# Shaping an antibody against an ArsR family regulator

How can one antibody satisfy a surface that mixes oily side chains with charged groups and exposed backbone? It has to cover the first while replacing the hydrogen bonds that the others would make with water. This site on an ArsR family transcriptional regulator from Piscirickettsiaceae poses that problem. All structures and outcomes here are computed rather than measured.

Target: MSLDALAQTFKALSEPLRLRIVHLLMQRNSLCVCDLMSILDQGQSTISRHLNYLKQAGLVHHWREGTWMHYALVPEALVPLQAGALQQCLQQLPELAADQEALAAYESTPRQCGRTASA

Starting antibody Fv: VH: QVQLVQSGAEVKKPGASVKVSCKAFGYTFTHYNIHWVRQAPGQGLEWVGWIDPSNGETNYAQKFQGRVTMTRDTSISTAYMELSRLRSDDTAVYYCARQVGYFGALDIWGQGTMVTVSS VL: DIQMTQSPSSVSASVGDRVTIACRASESIDDFLNWYQQRPGKAPQLLIYAANNLASGVPSRFSGSGSGTDFTLTINSLQPEDFATYYCQQGYSRSLTFGGGTKLEIK

Folding the sequences together gives this model.
């Protein structure tokens, strides 16, 4: 990893909402824009802007599945930052603990981005 | 509430095929990879492969390449593993397990399916 | 593939003892190391993920340490329910691998 790439990574993670997005993506294989809007209670334009910032920094990748864009962490993207230590730090913060609860609650609803949750 | 439920025990002759199912309950099936892990009697755990339910992508252990096929049906939240050209040393309990998060941990396991291969 | 070597293969201990189990990776896996407990006749259960993070509901007498290639699971003050087989597993590679297991028996 180059010095510029590492600096870009830190800049991408310097925003609280982007840290919350990364933390949620650490909890699941992937999430779509609709999922993140609901869990974080944010509008589509806001979520999409921050996801694009993360993508430009090389931290996430995306693909289209049905109506919505799906996002996942790039494999090994967080290795230079000691991903386990980052997860441990983030999960202890009250706001991010609340985000994990919101994720679980969201997944319990009957419909999610046009999908039906398993009974 | 969150669980993986597998199909029942199978007895097969050498050269046959077996297809084991793994149905997910209580969570969003497409958010997590499903791994298959086997355990021969009195032996340790052996990874067989994984499938990404969101897009059908698979990755198999080299030992099983060409003999194993993993599929899924997202409409019924079910993953499948089919193993062909069975041999007596394929006798094992086959587990499905859900991958949670970035570190490749398997947090929910099915009850296991005993596959016995004997003449 | 990344090979995972556990030691010892078995250990006898008494209730109240402190036990350590080692796991070594054939190449660096950073902190992508997970630990499982398997009781006889049961599926494995996740104990620790990412080297040192306790899974939900796991008692604090369990702890993990290590990074890179050398990892340790420690059980402080063994309880009767802790007698089981323990496996380490690397999650660094797209292809997972497990250690050979360590059977913990009551002395």
């Amino acid at each position: 990893m180059s010095l510029d790439a590492l600096a870009q990574t830190f800049k991408a993670l310097s925003e609280p909402l982007r840290l919350r997005i990364v933390h949620l993506l650490m909890q699941r294989n992937s999430l779509c824009v609709c999922d993140l809007m609901s869990i974080l209670d944010q509008g589509q334009s806001t979520i999409s802007r921050h996801l694009n910032y993360l993508k430009q920094a090389g931290l996430v990748h995306h693909w289209r599945e049905g109506t919505w864009m799906h996002y996942a962490l790039v494999p090994e993207a967080l290795v230079p930052l000691q991903a386990g230590a980052l997860q441990q730090c983030l999960q202890q913060l009250p706001e991010l603990a609340a985000d994990q609860e919101a994720l679980a609650a969201y997944e319990s609803t009957p419909r999610q981005c046009g999908r039906t949750a398993s009974a | 509430q969150v669980q993986l439920v597998q199909s029942g025990a199978e007895v097969k002759k050498p050269g046959a095929s077996v297809k084991v199912s793994c149905k997910a309950f209580g969570y969003t099936f497409t958010h997590y990879n499903i791994h298959w892990v086997r355990q021969a009697p009195g032996q340790g755990l052996e990874w067989v492969g994984w499938i990404d339910p969101s897009n059908g992508e698979t990755n198999y252990a080299q030992k099983f390449q060409g003999r194993v096929t993993m599929t899924r049906d997202t409409s019924i939240s079910t993953a499948y593993m089919e193993l062909s050209r069975l041999r007596s040393d394929d006798t094992a309990v086959y587990y499905c397990a859900r991958q949670v998060g970035y570190f490749g941990a398997l947090d929910i396991w099915g009850q296991g399916t005993m596959v016995t291969v004997s003449s | 593939d990344i090979q995972m070597t556990q030691s010892p293969s078995s250990v006898s201990a008494s209730v109240g003892d402190r036990v350590t189990i080692a796991c070594r990776a054939s190449e660096s896996i950073d902190d992508f190391l997970n630990w499982y407990q398997q009781r006889p006749g049961k599926a494995p259960q996740l104990l620790i993920y990412a080297a040192n993070n306790l899974a939900s509901g796991v008692p604090s007498r369990f702890s993990g340490s290590g990074s890179g290639t050398d990892f340790t699971l420690t059980i402080n003050s063994l309880q009767p329910e802790d007698f089981a087989t323990y496996y380490c597993q690397q999650g660094y590679s797209r292809s997972l691998t497990f250690g050979g297991g360590t059977k913990l028996e009551i002395k």

Numbering is sequential along each chain. Antibody residues are marked heavy or light, and all others belong to the target.

## Y to V at heavy position 102

How does Y to V at heavy position 102 affect complex formation? It is predicted to disfavour it relative to the start. In CDR-H3, the tyrosine lies against target M26, L73, L78 and A83 and hydrogen-bonds to nearby backbone. The variant cannot be placed reliably, so its contacts are unknown.

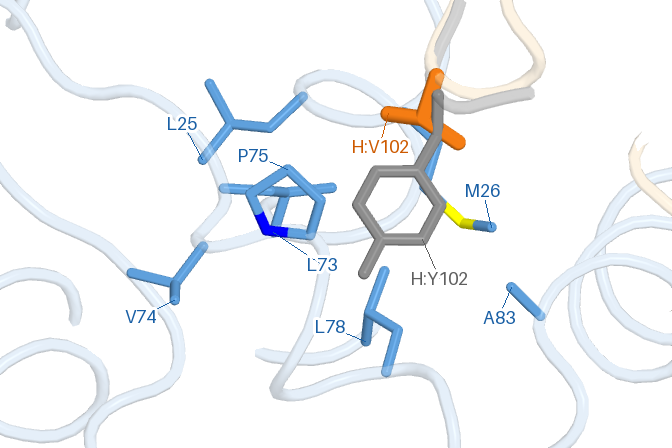
Heavy Y102 (gray) and its valine replacement (orange) appear with target M26, L73, L78 and A83 (blue). Only one of the repeated predictions is pictured each time, with dashes for its possible hydrogen bonds; some don't hold up in repeat predictions, and the text doesn't count them.

## H to E at heavy position 31

Would H to E at heavy position 31 impair recognition? Yes, recognition is predicted to suffer. This CDR-H1 histidine hydrogen-bonds to target D35, E107 and R115. The two acids may repel glutamate, though there is no dependable model of the variant to show it.

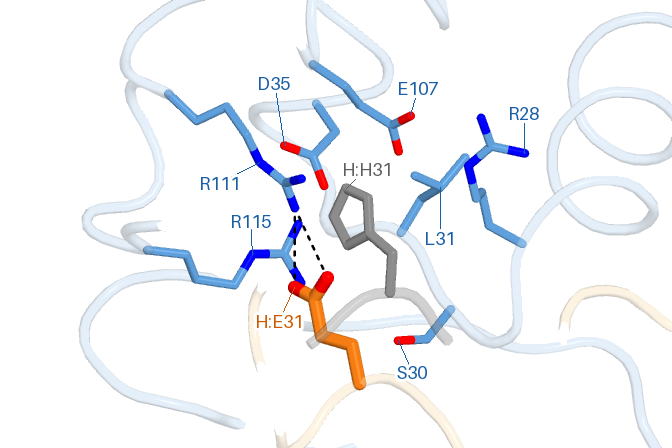
H to E at heavy position 31 is shown with target D35, E107 and R115.

## D to N at heavy position 52

Does D to N at heavy position 52 tend to improve or spoil binding? It improves predicted binding greatly, and the variant becomes the running best. In CDR-H2, aspartate hydrogen-bonds to target N29, whereas asparagine only grazes W63. Heavy S54 and N55 now settle against W63, with the serine adding a hydrogen bond, while bonds to target R115 and Q91 disappear. Removing the charge may let the loop approach the tryptophan.

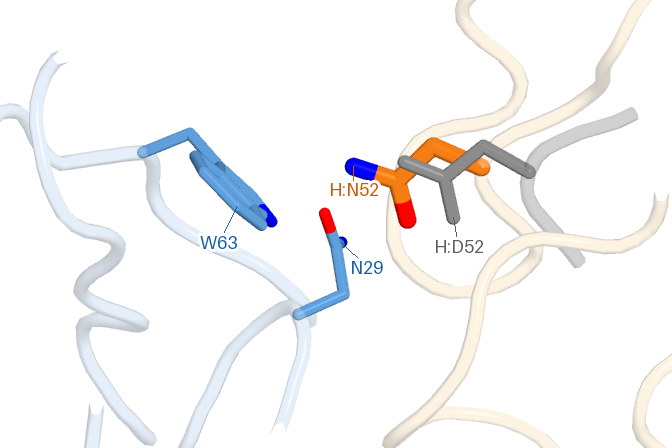
D to N at heavy position 52 is shown with target N29 and W63.

## Y to L at light position 92

What does Y to L at light position 92 do to affinity? It raises predicted affinity and is carried forward. The CDR-L3 side chain shifts its contact from target V79 to E76. A smaller residue may fit this helical stretch more easily, though the exchange alone does not explain the gain.

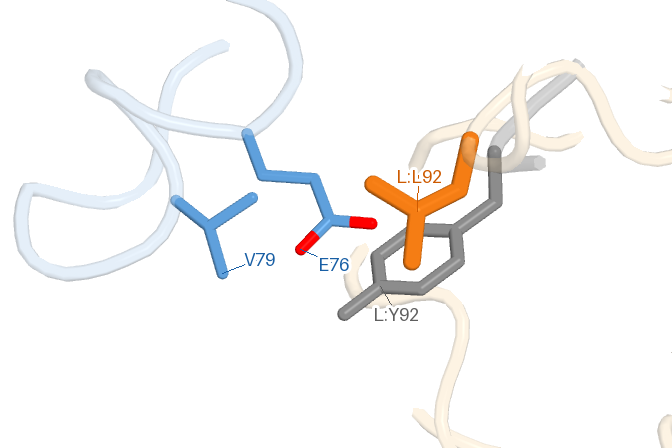
Y to L at light position 92 is shown with target E76 and V79.

## D to S at light position 30

Is D to S at light position 30 an improvement or a regression? Neither: predicted binding is on par with the running best, which stands. The CDR-L1 aspartate rests on target V79, while serine just brushes V79 and Q82, and heavy S54 loses a hydrogen bond to H70. The charge appears dispensable.

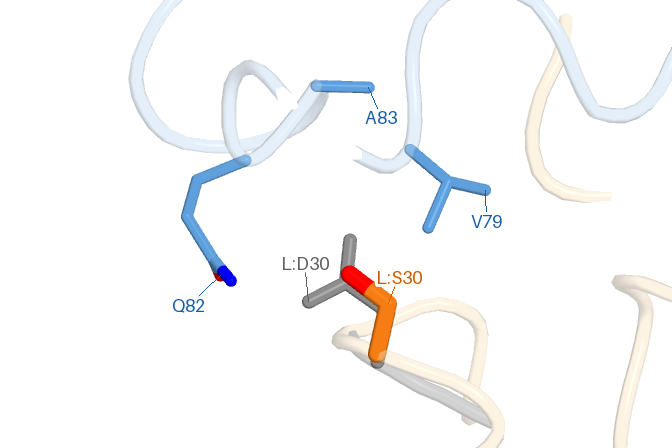
D to S at light position 30 is shown with target V79 and Q82.

## Y to V at heavy position 32

How does Y to V at heavy position 32 affect complex formation? It is predicted to disfavour it. The CDR-H1 tyrosine lies against target R28 and hydrogen-bonds to it. Valine scarcely reaches R28 or N29, suggesting that it is too short.

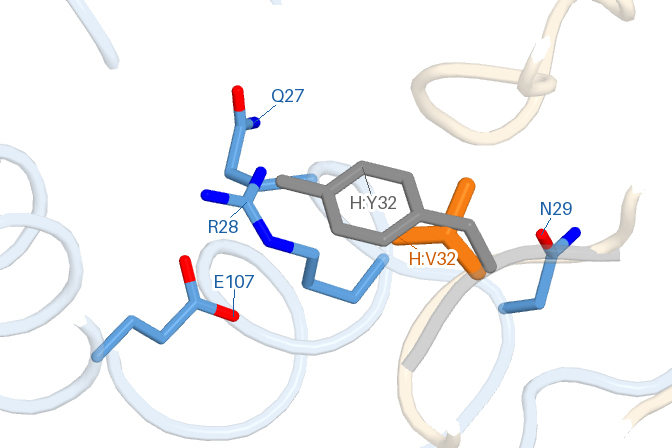
Y to V at heavy position 32 is shown with target R28 and N29.

## H to Y at heavy position 31

Would H to Y at heavy position 31 impair recognition? Yes, the predicted loss is large. Tyrosine keeps the bonds to target N29 and D35 and adds one to R115, but gives up histidine's contacts with R28 and E107. New hydrogen bonds elsewhere do not compensate, suggesting that the compact histidine fits this spot particularly well.

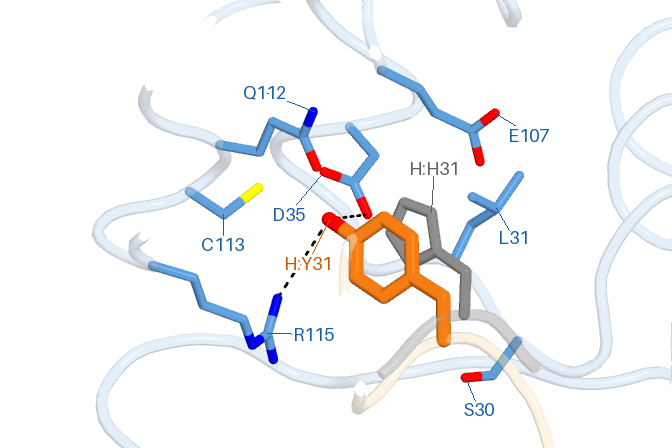
H to Y at heavy position 31 is shown with target D35, E107 and R115.

## N to F at heavy position 55

Does N to F at heavy position 55 tend to improve or spoil binding? It is predicted to spoil it. Either CDR-H2 side chain leans on target W63, so the ring gains no new partner. Elsewhere, hydrogen bonds to S30 and E65 appear and one to S118 vanishes, leaving the cause unclear.

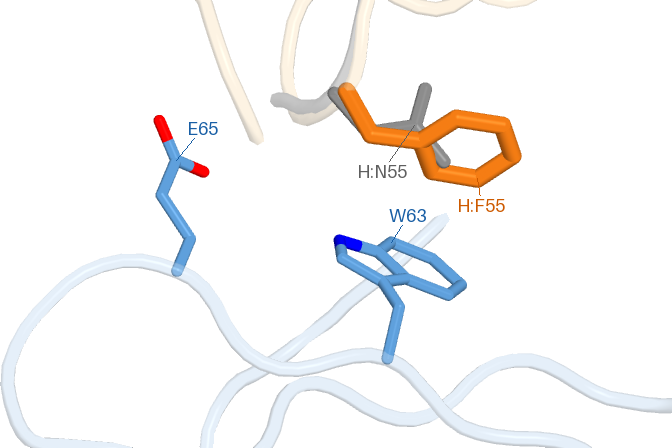
N to F at heavy position 55 is shown with target W63 and E65.

## T to N at heavy position 28

What does T to N at heavy position 28 do to affinity? It lowers predicted affinity. The CDR-H1 threonine nestles against target Q112 and hydrogen-bonds to it, while asparagine only skims Q112 and R115. Both are polar, so shape probably matters.

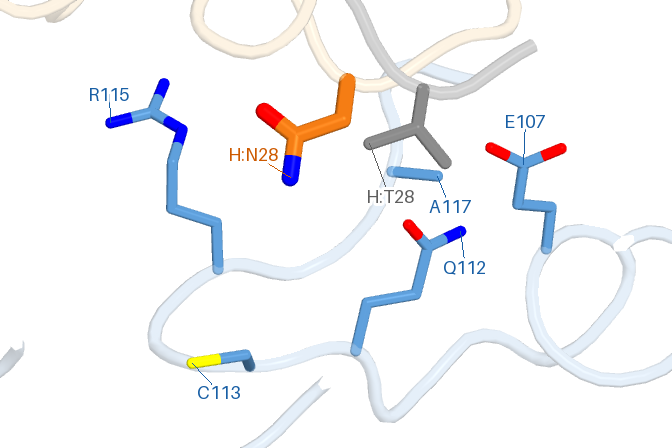
T to N at heavy position 28 is shown with target Q112 and R115.

## G to Q at heavy position 101

Is G to Q at heavy position 101 an improvement or a regression? It is a regression in predicted binding. The CDR-H3 glycine lightly touches target M26 through N29, and glutamine retains only faint contact with M26 and Q27. The loop may need glycine's small size or backbone freedom.

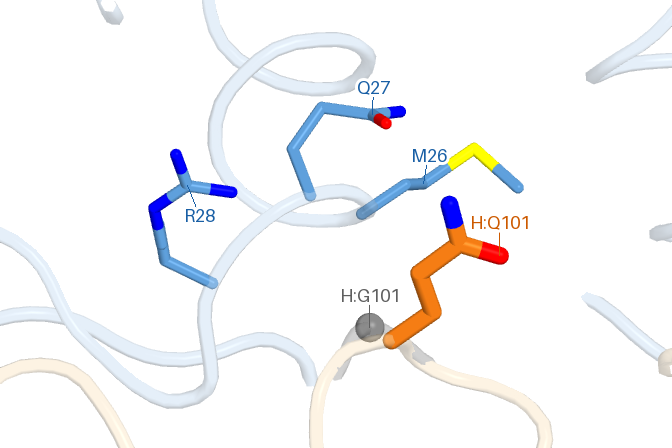
G to Q at heavy position 101 is shown with target M26, Q27 and R28.

## N to H at light position 52

How does N to H at light position 52 affect complex formation? It is predicted to leave it about the same, so the running best stands. Histidine loses the CDR-L2 hydrogen bond to target Q88 and finds no lasting partner. That bond apparently contributes little.

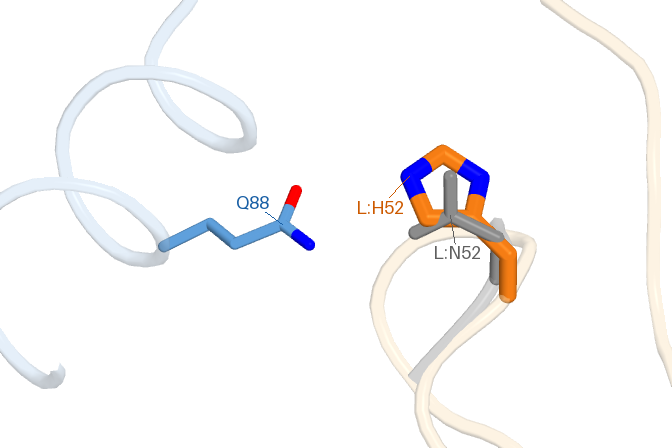
N to H at light position 52 is shown with target Q88.

## D to I at light position 30

Would D to I at light position 30 impair recognition? Yes, predicted recognition falls sharply. Isoleucine still rests on target V79, but light F32 loses A83, heavy Y102 trades a bond to the E76 backbone for one to P75, and heavy Y27 loses its bond to S118. Since serine is tolerated, branched, oily bulk is a likelier cause than lost charge.

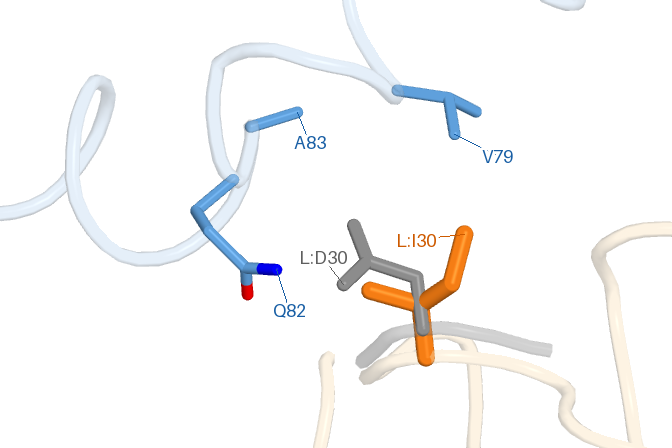
D to I at light position 30 is shown with target V79, Q82 and A83.

## Y to V at heavy position 102

With heavy N52 and light L92 in place, does Y to V at heavy position 102 improve or spoil binding? It improves predicted binding and is carried forward. Valine gives up tyrosine's side-chain hydrogen bonds but keeps the backbone bond to target M26, and sits against M26, L73, P75 and L78. Light F32 moves from V79 to P75, and light D30 bonds to Q82. The same substitution fares worse in the starting antibody, so its benefit seems to depend on one or both earlier changes.

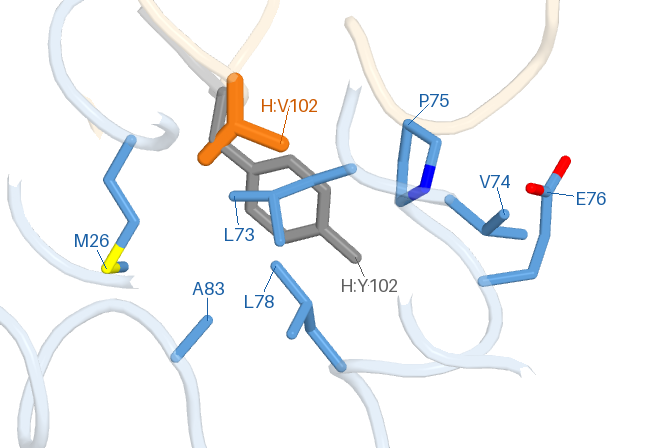
Y to V at heavy position 102 is shown with target M26, L73, P75 and L78.

## Y to M at heavy position 32

What does Y to M at heavy position 32 do to affinity? Predicted affinity holds steady, and the running best stands. Methionine lies along target R28 without tyrosine's hydrogen bond. Taken with the valine result at this position, this suggests that reaching the arginine matters more than bonding to it.

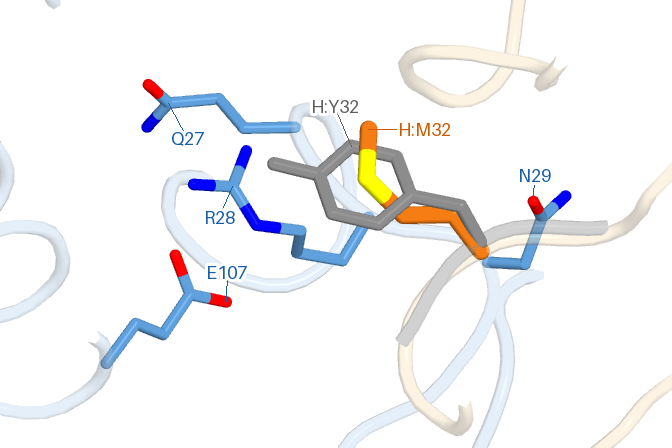
Y to M at heavy position 32 is shown with target R28 and N29.

## What does this target want from a binder?

The overall best combines D to N at heavy position 52, Y to V at heavy position 102 and Y to L at light position 92. It is predicted to bind far better than the start, with a confidently modelled interface.

Final antibody Fv: VH: QVQLVQSGAEVKKPGASVKVSCKAFGYTFTHYNIHWVRQAPGQGLEWVGWINPSNGETNYAQKFQGRVTMTRDTSISTAYMELSRLRSDDTAVYYCARQVGVFGALDIWGQGTMVTVSS VL: DIQMTQSPSSVSASVGDRVTIACRASESIDDFLNWYQQRPGKAPQLLIYAANNLASGVPSRFSGSGSGTDFTLTINSLQPEDFATYYCQQGLSRSLTFGGGTKLEIK

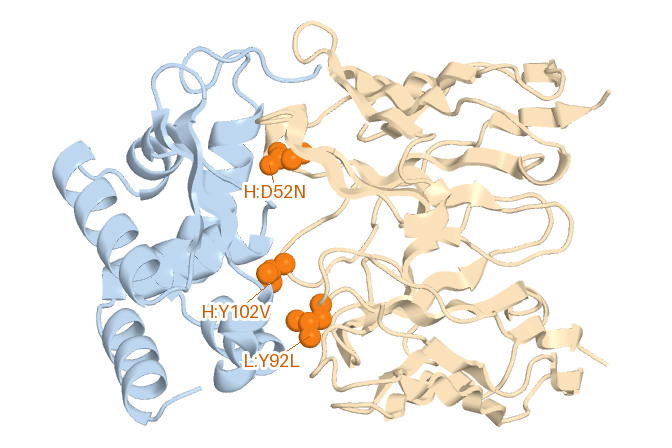
The final complex shows the target in pale blue, the antibody in pale orange and the substituted side chains as orange spheres.

On the polar side of the site, the predictions favour histidine at heavy 31 against target D35 and E107, threonine at heavy 28 against Q112, and a side chain at heavy 32 long enough to lie along R28. Near target W63, they favour neutral, polar asparagines at heavy 52 and 55.

On the oily side, heavy V102 and F103 cover the patch around target M26, with valine preferred once heavy N52 and light L92 are present. The predictions also favour glycine at heavy 101, leucine at light 92 and a small polar residue at light 30.

They argue against acids at heavy 31 or 52, aromatic replacements such as tyrosine at heavy 31 or phenylalanine at heavy 55, a short side chain at heavy 32, and oily bulk at light 30.